# Reading a nanobody interface on a DUF3291 protein

The target, a DUF3291 domain-containing protein from Actinomycetes: MPPLPWRTKLPASPHQEYLVMASRLPLRSHRTIPRFLGLTMSVARQLEGTSGLVGYRLLAQPMRKTFWTLSAWTDRDALDAFVRTMPHLAVMGKLRTQMGPTRFTTWMAPGSALPIAWDDAMERLRRVPAPEGPASR

The starting binder, a nanobody numbered sequentially along its chain: EVQLVESGGGQVETGGSLRLSCQASGSNADKSEMAWFRQRPGKEREFVATINPSGTRTTYGSSVKGRFTISRDNAKSTVYLQMNSLKPEDTAVYYCYANYFDRRSWGQGTQVTVSS

The two are predicted to dock like this:
């Protein structure tokens, strides 16, 4: 699956710092492409309805049973508000028993570094120890 | 396409207040994410505040949080920026911004000058 393009919500100032979050959501079962498309669309809908989001991109890897997110935010409060809505996603409720431990990480990046390359985000996520059970903030 | 016209700029002393307005016209104005940006002298344009279409969620840049309030009145297709406790560092051209499914619009800007 090719990655989806970066979606810009707010123009980034090249030298201003933004809070970037990357996450990895493993699924326990082998499911078809329609399931991963449904997850992708549901997460995109939630991102489009939030505030303080600078931009995002999503990646579904059905062969690897993995869904990836990458987003940039104006500040921590904006990210925290979005993260609090994640448990209320309809697709997350339907997938809860099918998910493995999630990983996430955050860092600061200048606007000129957006969009963040997937290779950079995945490398940062590999360095994060997997939490036990579902991710929380 | 959304067209944006800012008003309410002017000169004010340090500690004072101003209220900026941005009137939006065109289809889907009430369904757009709206924001204020500013460009201070010699600086790049920077984020000030944003508000979602329903007006239920707002976010602020760190330098203005606690002093500025964004709001919207969808019946009037207008977005406001209430600026309190103004500082000379708030001197800038303030721009209204709208985004609806990658259709992005900017106003022409309004000058705010805060004197010592």

The target's site consists mostly of loops, spanning Arg7 to Gln16, Thr50 to Gly52, and Thr74 and Asp75, with Glu48 and Gly49 in a helix. All structures here are computed, and every effect comes from comparing predicted interfaces, with nothing measured. Each design is made from and compared with the best so far, called the reference.

## The CDR loops

Problem: Is the interaction likely to be reinforced by the binder swaps Asn28→Leu in CDR1 with Asn99→Phe and Phe101→Gly in CDR3?

Solution: No, it is likely left as is, and the start remains the reference. Position 28 makes no lasting contact either way. Phe99 lies against target Lys9 and Leu10, giving up the asparagine's hydrogen bond to the Lys9 backbone, while Gly101 gains a backbone bond to target Arg7. Gains and losses may cancel.

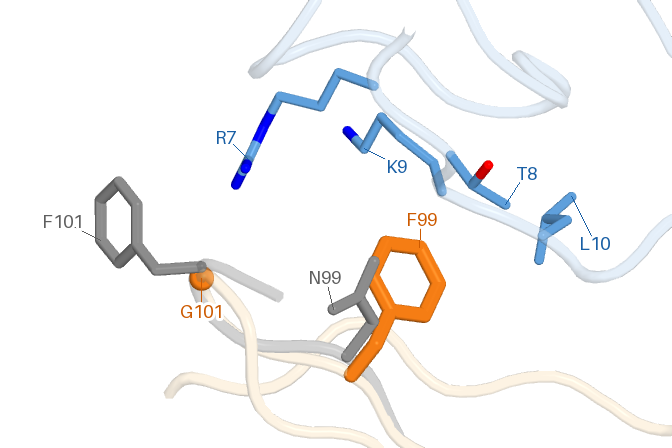
Asn99→Phe and Phe101→Gly beside target Arg7 to Leu10, with old side chains gray, new ones orange and target residues blue. Each close-up shows one of several predicted models, with close polar atoms joined by dashes; only those that persist from model to model count as bonds in the text.

Problem: Can you say whether, after Thr50→Ile in CDR2, the binder attaches better?

Solution: No, it is predicted to attach about as before. Threonine rests on target Ser51, whereas the nonpolar isoleucine meets target Leu10. The pose shifts, and binder Glu33 exchanges its salt bridge with target Lys9 for contacts with Ser51 and Gly52.

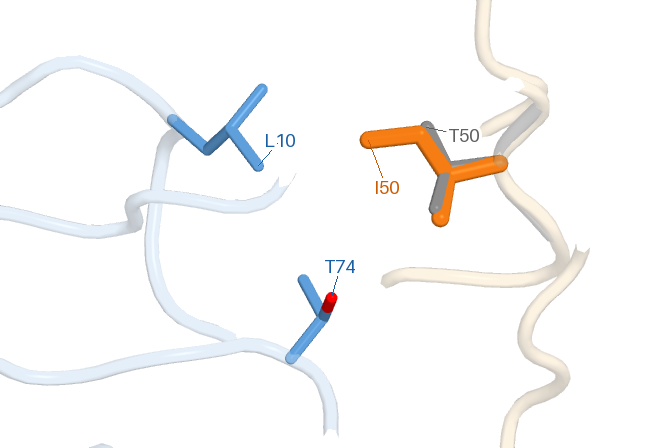
Thr50→Ile with target Leu10 and Thr74, the old binder overlaid on the new pose.

Problem: Does Tyr97→Arg in CDR3 confer improved recognition of the target?

Solution: No, predicted recognition worsens sharply. Tyrosine covers target Leu10 and Pro11 and hydrogen-bonds to the Lys9 backbone. Arginine yields no reliable pose, plausibly because a flexible, charged chain is a poor substitute for a ring on this nonpolar patch.

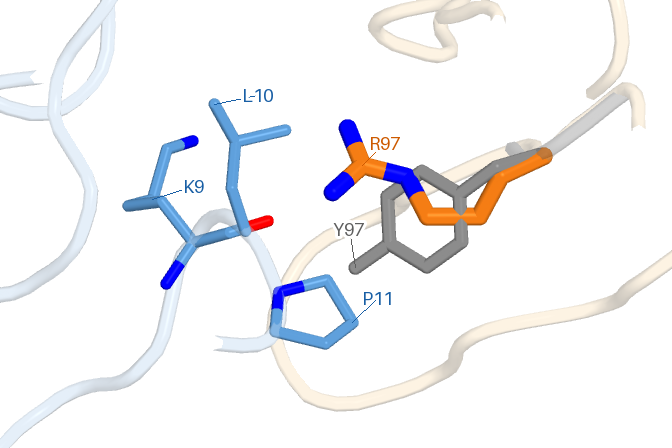
Tyr97→Arg overlaid on the earlier pose, with target Lys9, Leu10 and Pro11.

Problem: Is Arg104→Thr in CDR3 likely to strengthen the interaction?

Solution: No, it likely changes little. Arginine only grazes target Thr8, and threonine makes no lasting contact. Binder Asn99 moves its hydrogen bond from target Lys9 to Arg7, and the backbone of binder Phe101 also bonds to Arg7, perhaps offsetting the loss of binder Asp102's salt bridge there.

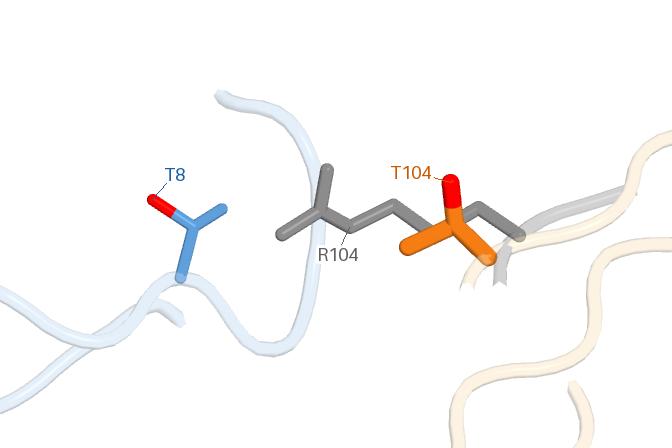
Arg104→Thr beside target Thr8.

## Around the target's Ser51

Problem: Would you expect the binder to attach better after Arg57→Ser in CDR2?

Solution: Yes, it is predicted to attach better, and this design becomes the reference. The long arginine merely brushes target Ser51 and Ala81. Serine hydrogen-bonds to Ser51, and the backbone of binder Thr58 now does too. A short polar side chain seems to let the two chains meet closely.

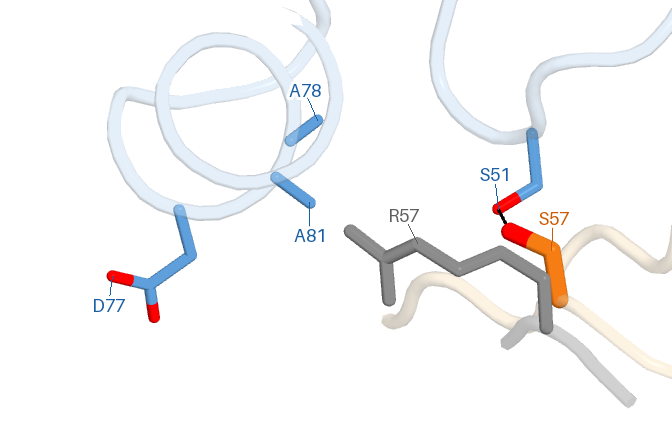
Arg57→Ser with target Ser51, Asp77, Ala78 and Ala81.

Problem: Does Ser57→Thr improve recognition?

Solution: No, predicted recognition is far worse. Threonine touches target Ser51 but makes no hydrogen bond to it, and binder Thr58 loses its backbone bond as well. The hydroxyl is still present, so the added methyl group probably disturbs a tight geometry.

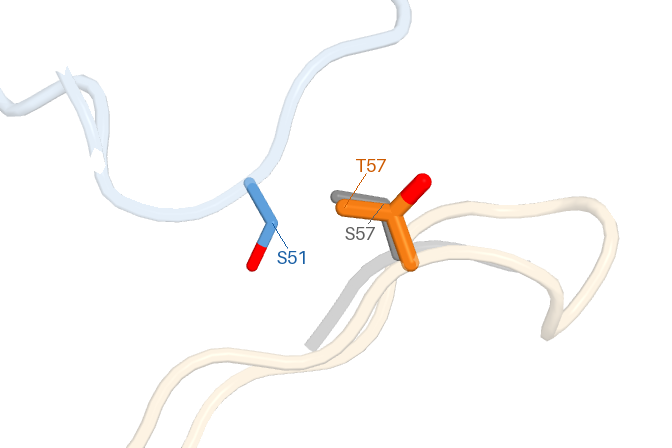
Ser57→Thr beside target Ser51.

Problem: Is the interaction likely to be reinforced by Ser57→Thr together with Tyr97→Phe and Asp102→Phe in CDR3?

Solution: No, it is likely undermined badly. Thr57 has no lasting contact. Phe97 still covers target Leu10 and Pro11 but lacks the hydroxyl that bonds to the Lys9 backbone. Phe102 lies against target Arg7 and Glu48, with the salt bridge to Arg7 gone. Since Thr57 alone is already costly, we cannot assign a penalty to either phenylalanine.

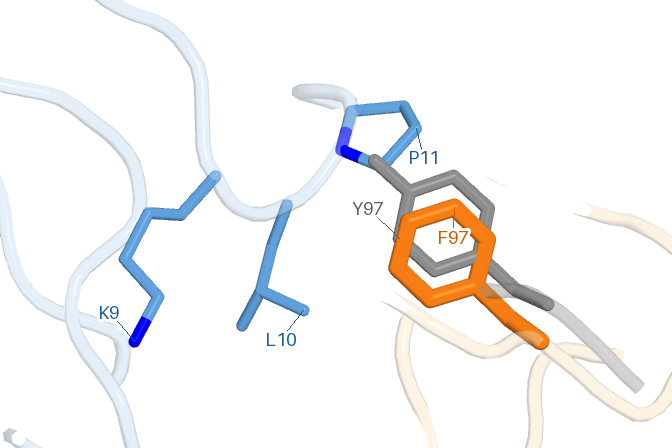
Tyr97→Phe with target Lys9, Leu10 and Pro11.

## Along the target's Arg7 to Pro11

Problem: Can you say whether the binder attaches better after Glu33→His in CDR1, Thr50→Val in CDR2 and Asn99→Pro in CDR3?

Solution: No, it is predicted to attach far less well, and no dependable pose emerges. In the reference, Glu33 pairs with target Lys9, binder Thr50 touches Leu10 and Ser51, and Asn99 bonds to the backbone of Thr8 and Lys9. Proline cannot donate such bonds and may distort the loop, but no swap is isolated here.

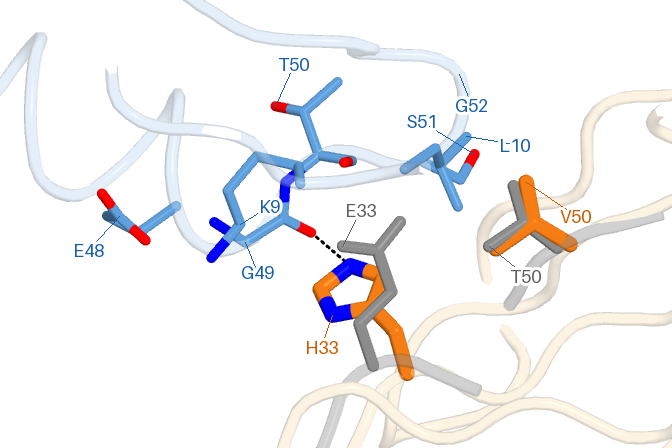
Glu33→His and Thr50→Val with target Lys9, Leu10 and Glu48 to Gly52.

Problem: Do Ser57→Tyr, Tyr97→Asn and Asn99→Tyr together confer improved recognition?

Solution: No, predicted recognition worsens greatly, again without a trustworthy pose. The swaps put a bulky ring where serine bonds to target Ser51, remove the ring over Leu10 and Pro11, and replace the amide that bonds to Thr8 and Lys9. Earlier designs make positions 57 and 97 reasonable suspects, though the blame cannot be divided.

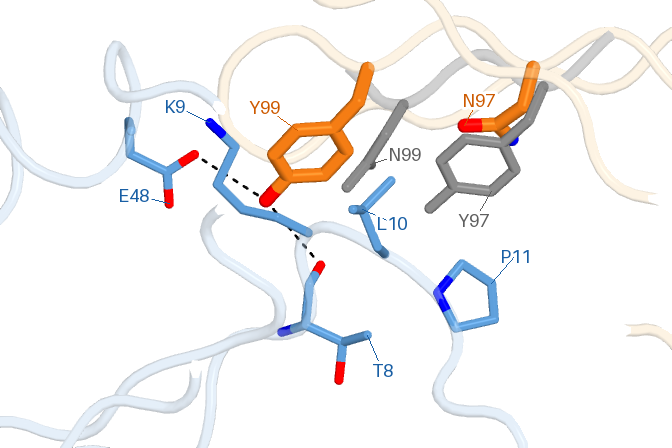
Asn99→Tyr and Tyr97→Asn with target Thr8 to Pro11 and Glu48.

Problem: With Ser57 in place, is Arg104→Thr likely to reinforce the interaction?

Solution: No, it is likely left as is. The faint contact with target Thr8 disappears, and binder Asp102 again loses its salt bridge. Binder Asn99 and Phe101 bond to target Arg7 instead, suggesting that this part of CDR3 has comparable alternative arrangements.

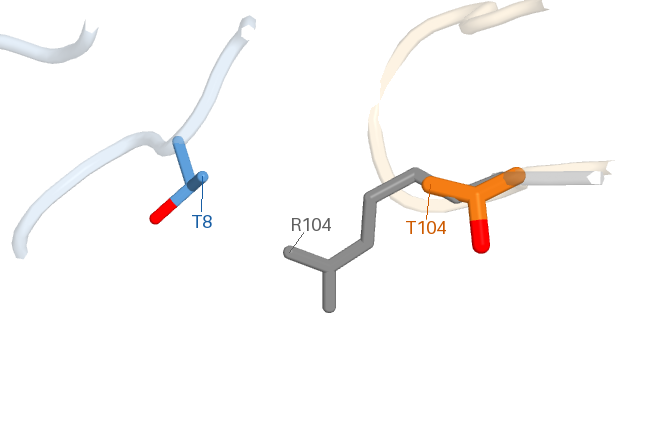
Arg104→Thr next to target Thr8.

Problem: Would you expect better attachment after Glu33→Gln in CDR1?

Solution: No, predicted attachment is about as before. Glutamine keeps the shape but drops the charge, so the salt bridge with target Lys9 gives way to light contact with Lys9 and target Thr50 to Gly52. The bridge apparently adds little, as is common when water competes for both charges.

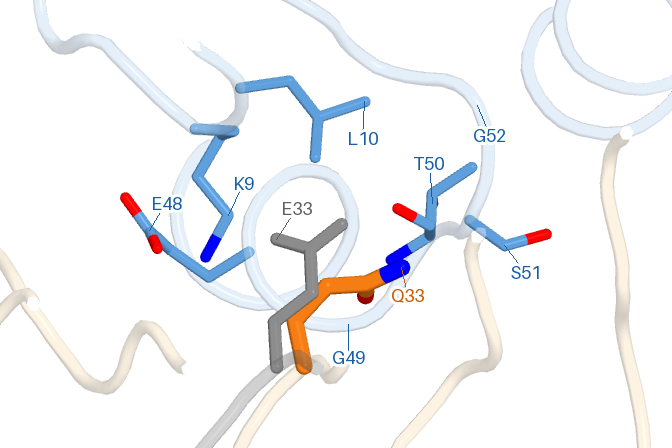
Glu33→Gln with target Lys9, Leu10 and Glu48 to Gly52.

Problem: Does Tyr97→Glu improve recognition?

Solution: No, predicted recognition is much worse, with no credible pose. An acid near target Lys9 may sound attractive, but tyrosine's hydrogen bond is to that residue's backbone. Glutamate probably brings an unwelcome charge to Leu10 and Pro11 while removing their aromatic partner.

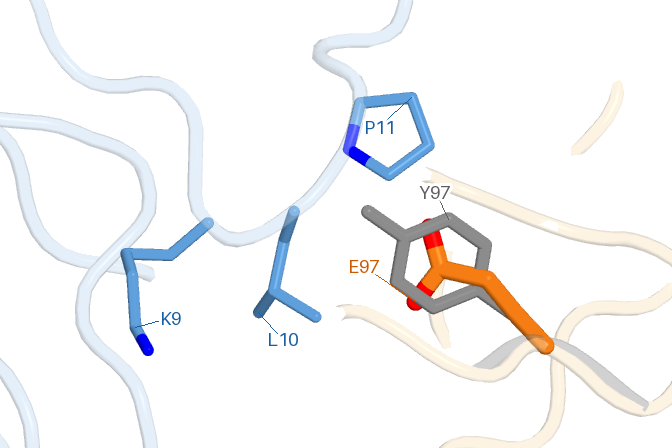
Tyr97→Glu overlaid on the earlier pose, with target Lys9, Leu10 and Pro11.

Problem: Is Tyr97→Arg likely to strengthen the interaction in the Ser57 reference?

Solution: No, it likely undermines it severely, and the pose is again uncertain. Both charges fare poorly here, which suggests that what counts is tyrosine's fit against target Leu10 and Pro11, perhaps with its bond to the Lys9 backbone.

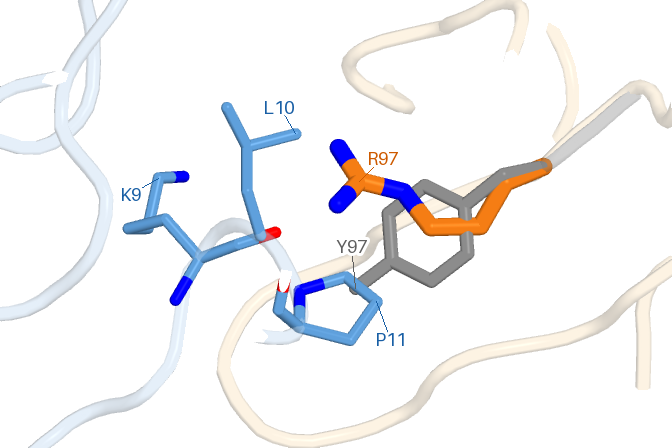
Tyr97→Arg superposed on the earlier pose, beside target Lys9 to Pro11.

## The target's Glu48 to Gly52 and nearby Arg7

Problem: Can you say whether the binder attaches better after Thr50→Asp in CDR2?

Solution: Yes, it is predicted to attach better, and this design becomes the reference. Aspartate keeps threonine's contacts with target Leu10 and Ser51 and adds a hydrogen bond to the Gly52 backbone. Binder Thr59 also gains a backbone bond to Ser51. A carboxylate is a good acceptor for a backbone NH, which may explain a gain that isoleucine does not offer.

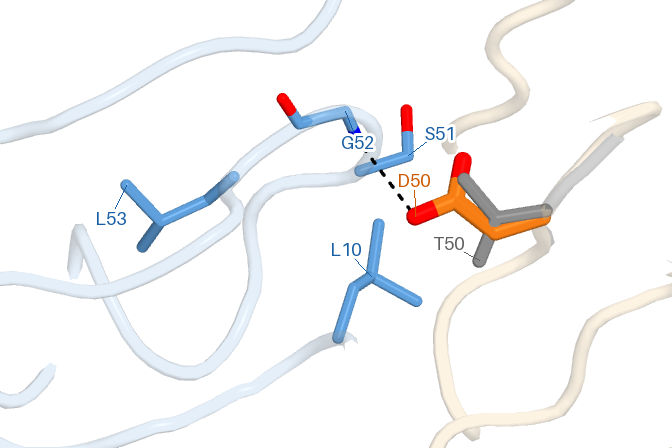
Thr50→Asp with target Leu10, Ser51, Gly52 and Leu53.

Problem: Does Glu33→Leu in CDR1, with Asn99→Tyr and Phe101→Leu in CDR3, confer improved recognition?

Solution: Yes, predicted recognition improves, and all these swaps pass into the new reference. Leu33 gives up the salt bridge and only skims target Lys9 and its surroundings. Leu101, like the phenylalanine, hardly touches the target. Tyr99 trades backbone bonds to target Thr8 and Lys9 for packing against Lys9 and Glu48, plus a hydrogen bond to Glu48. Binder Arg104 now bonds to the Thr8 backbone, while CDR2 loses some bonds to target Gly49 and Ser51. Tyr99 is a tempting explanation, but no design tests it alone.

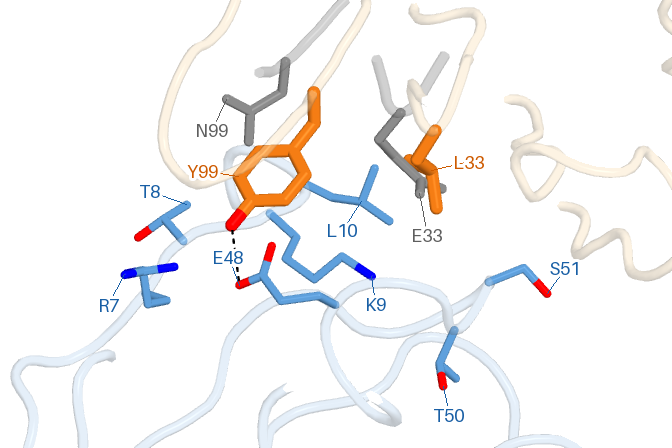
Asn99→Tyr and Glu33→Leu with target Arg7 to Leu10, Glu48, Thr50 and Ser51.

Problem: Is the interaction likely to be reinforced by Ala29→Phe in CDR1 with Asp102→Gly and Arg104→Thr in CDR3?

Solution: No, it is likely left as is, and the reference stands. Position 29 has no lasting contact either way. Gly102 retains only a trace of aspartate's contact with target Arg7, and Thr104 loses the bond to Thr8. New packing of binder Tyr99 against Arg7 and binder Pro53 against target Gly49 may compensate.

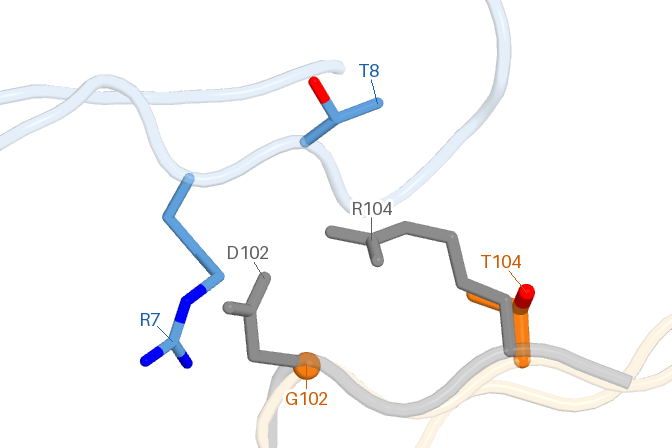
Asp102→Gly and Arg104→Thr with target Arg7 and Thr8.

## The whole interface

The best design carries Glu33→Leu, Thr50→Asp, Arg57→Ser, Asn99→Tyr and Phe101→Leu. It is predicted to bind far better than the start, with a confidently modelled interface.

Its sequence: EVQLVESGGGQVETGGSLRLSCQASGSNADKSLMAWFRQRPGKEREFVADINPSGTSTTYGSSVKGRFTISRDNAKSTVYLQMNSLKPEDTAVYYCYAYYLDRRSWGQGTQVTVSS

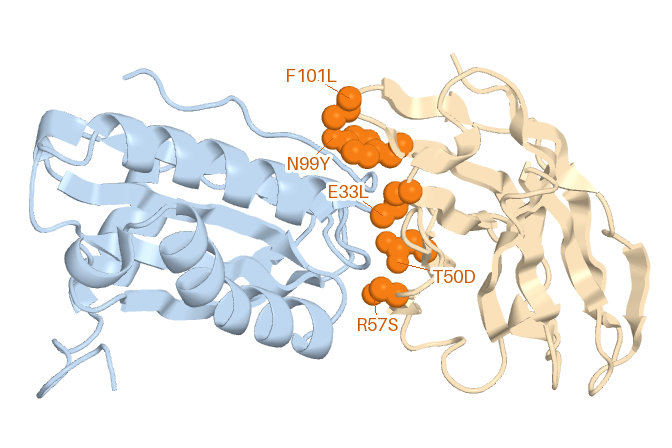
The final complex, target pale blue and binder pale orange, with side chains that differ from the start as orange spheres.

## What this target wants

The predictions favor a nonpolar, largely aromatic surface over target Leu10 and Pro11, supplied by binder Tyr97 and framework residues Phe37, Phe47 and Trp106. Framework Glu44 and Arg45 add hydrogen bonds to target His15 and Ser13, although no design varies the framework.

At target Ser51 and Gly52, they favor short polar side chains: aspartate at binder position 50 and serine at 57, alongside Thr59. Tyrosine at 99, reaching target Lys9 and Glu48, belongs to a favored combination. Binder positions 33, 102 and 104 appear more forgiving, and the salt bridges to target Lys9 and Arg7 look dispensable.

Above all, the predictions argue against a charge at binder position 97 and against extra bulk at 57, even a single methyl group.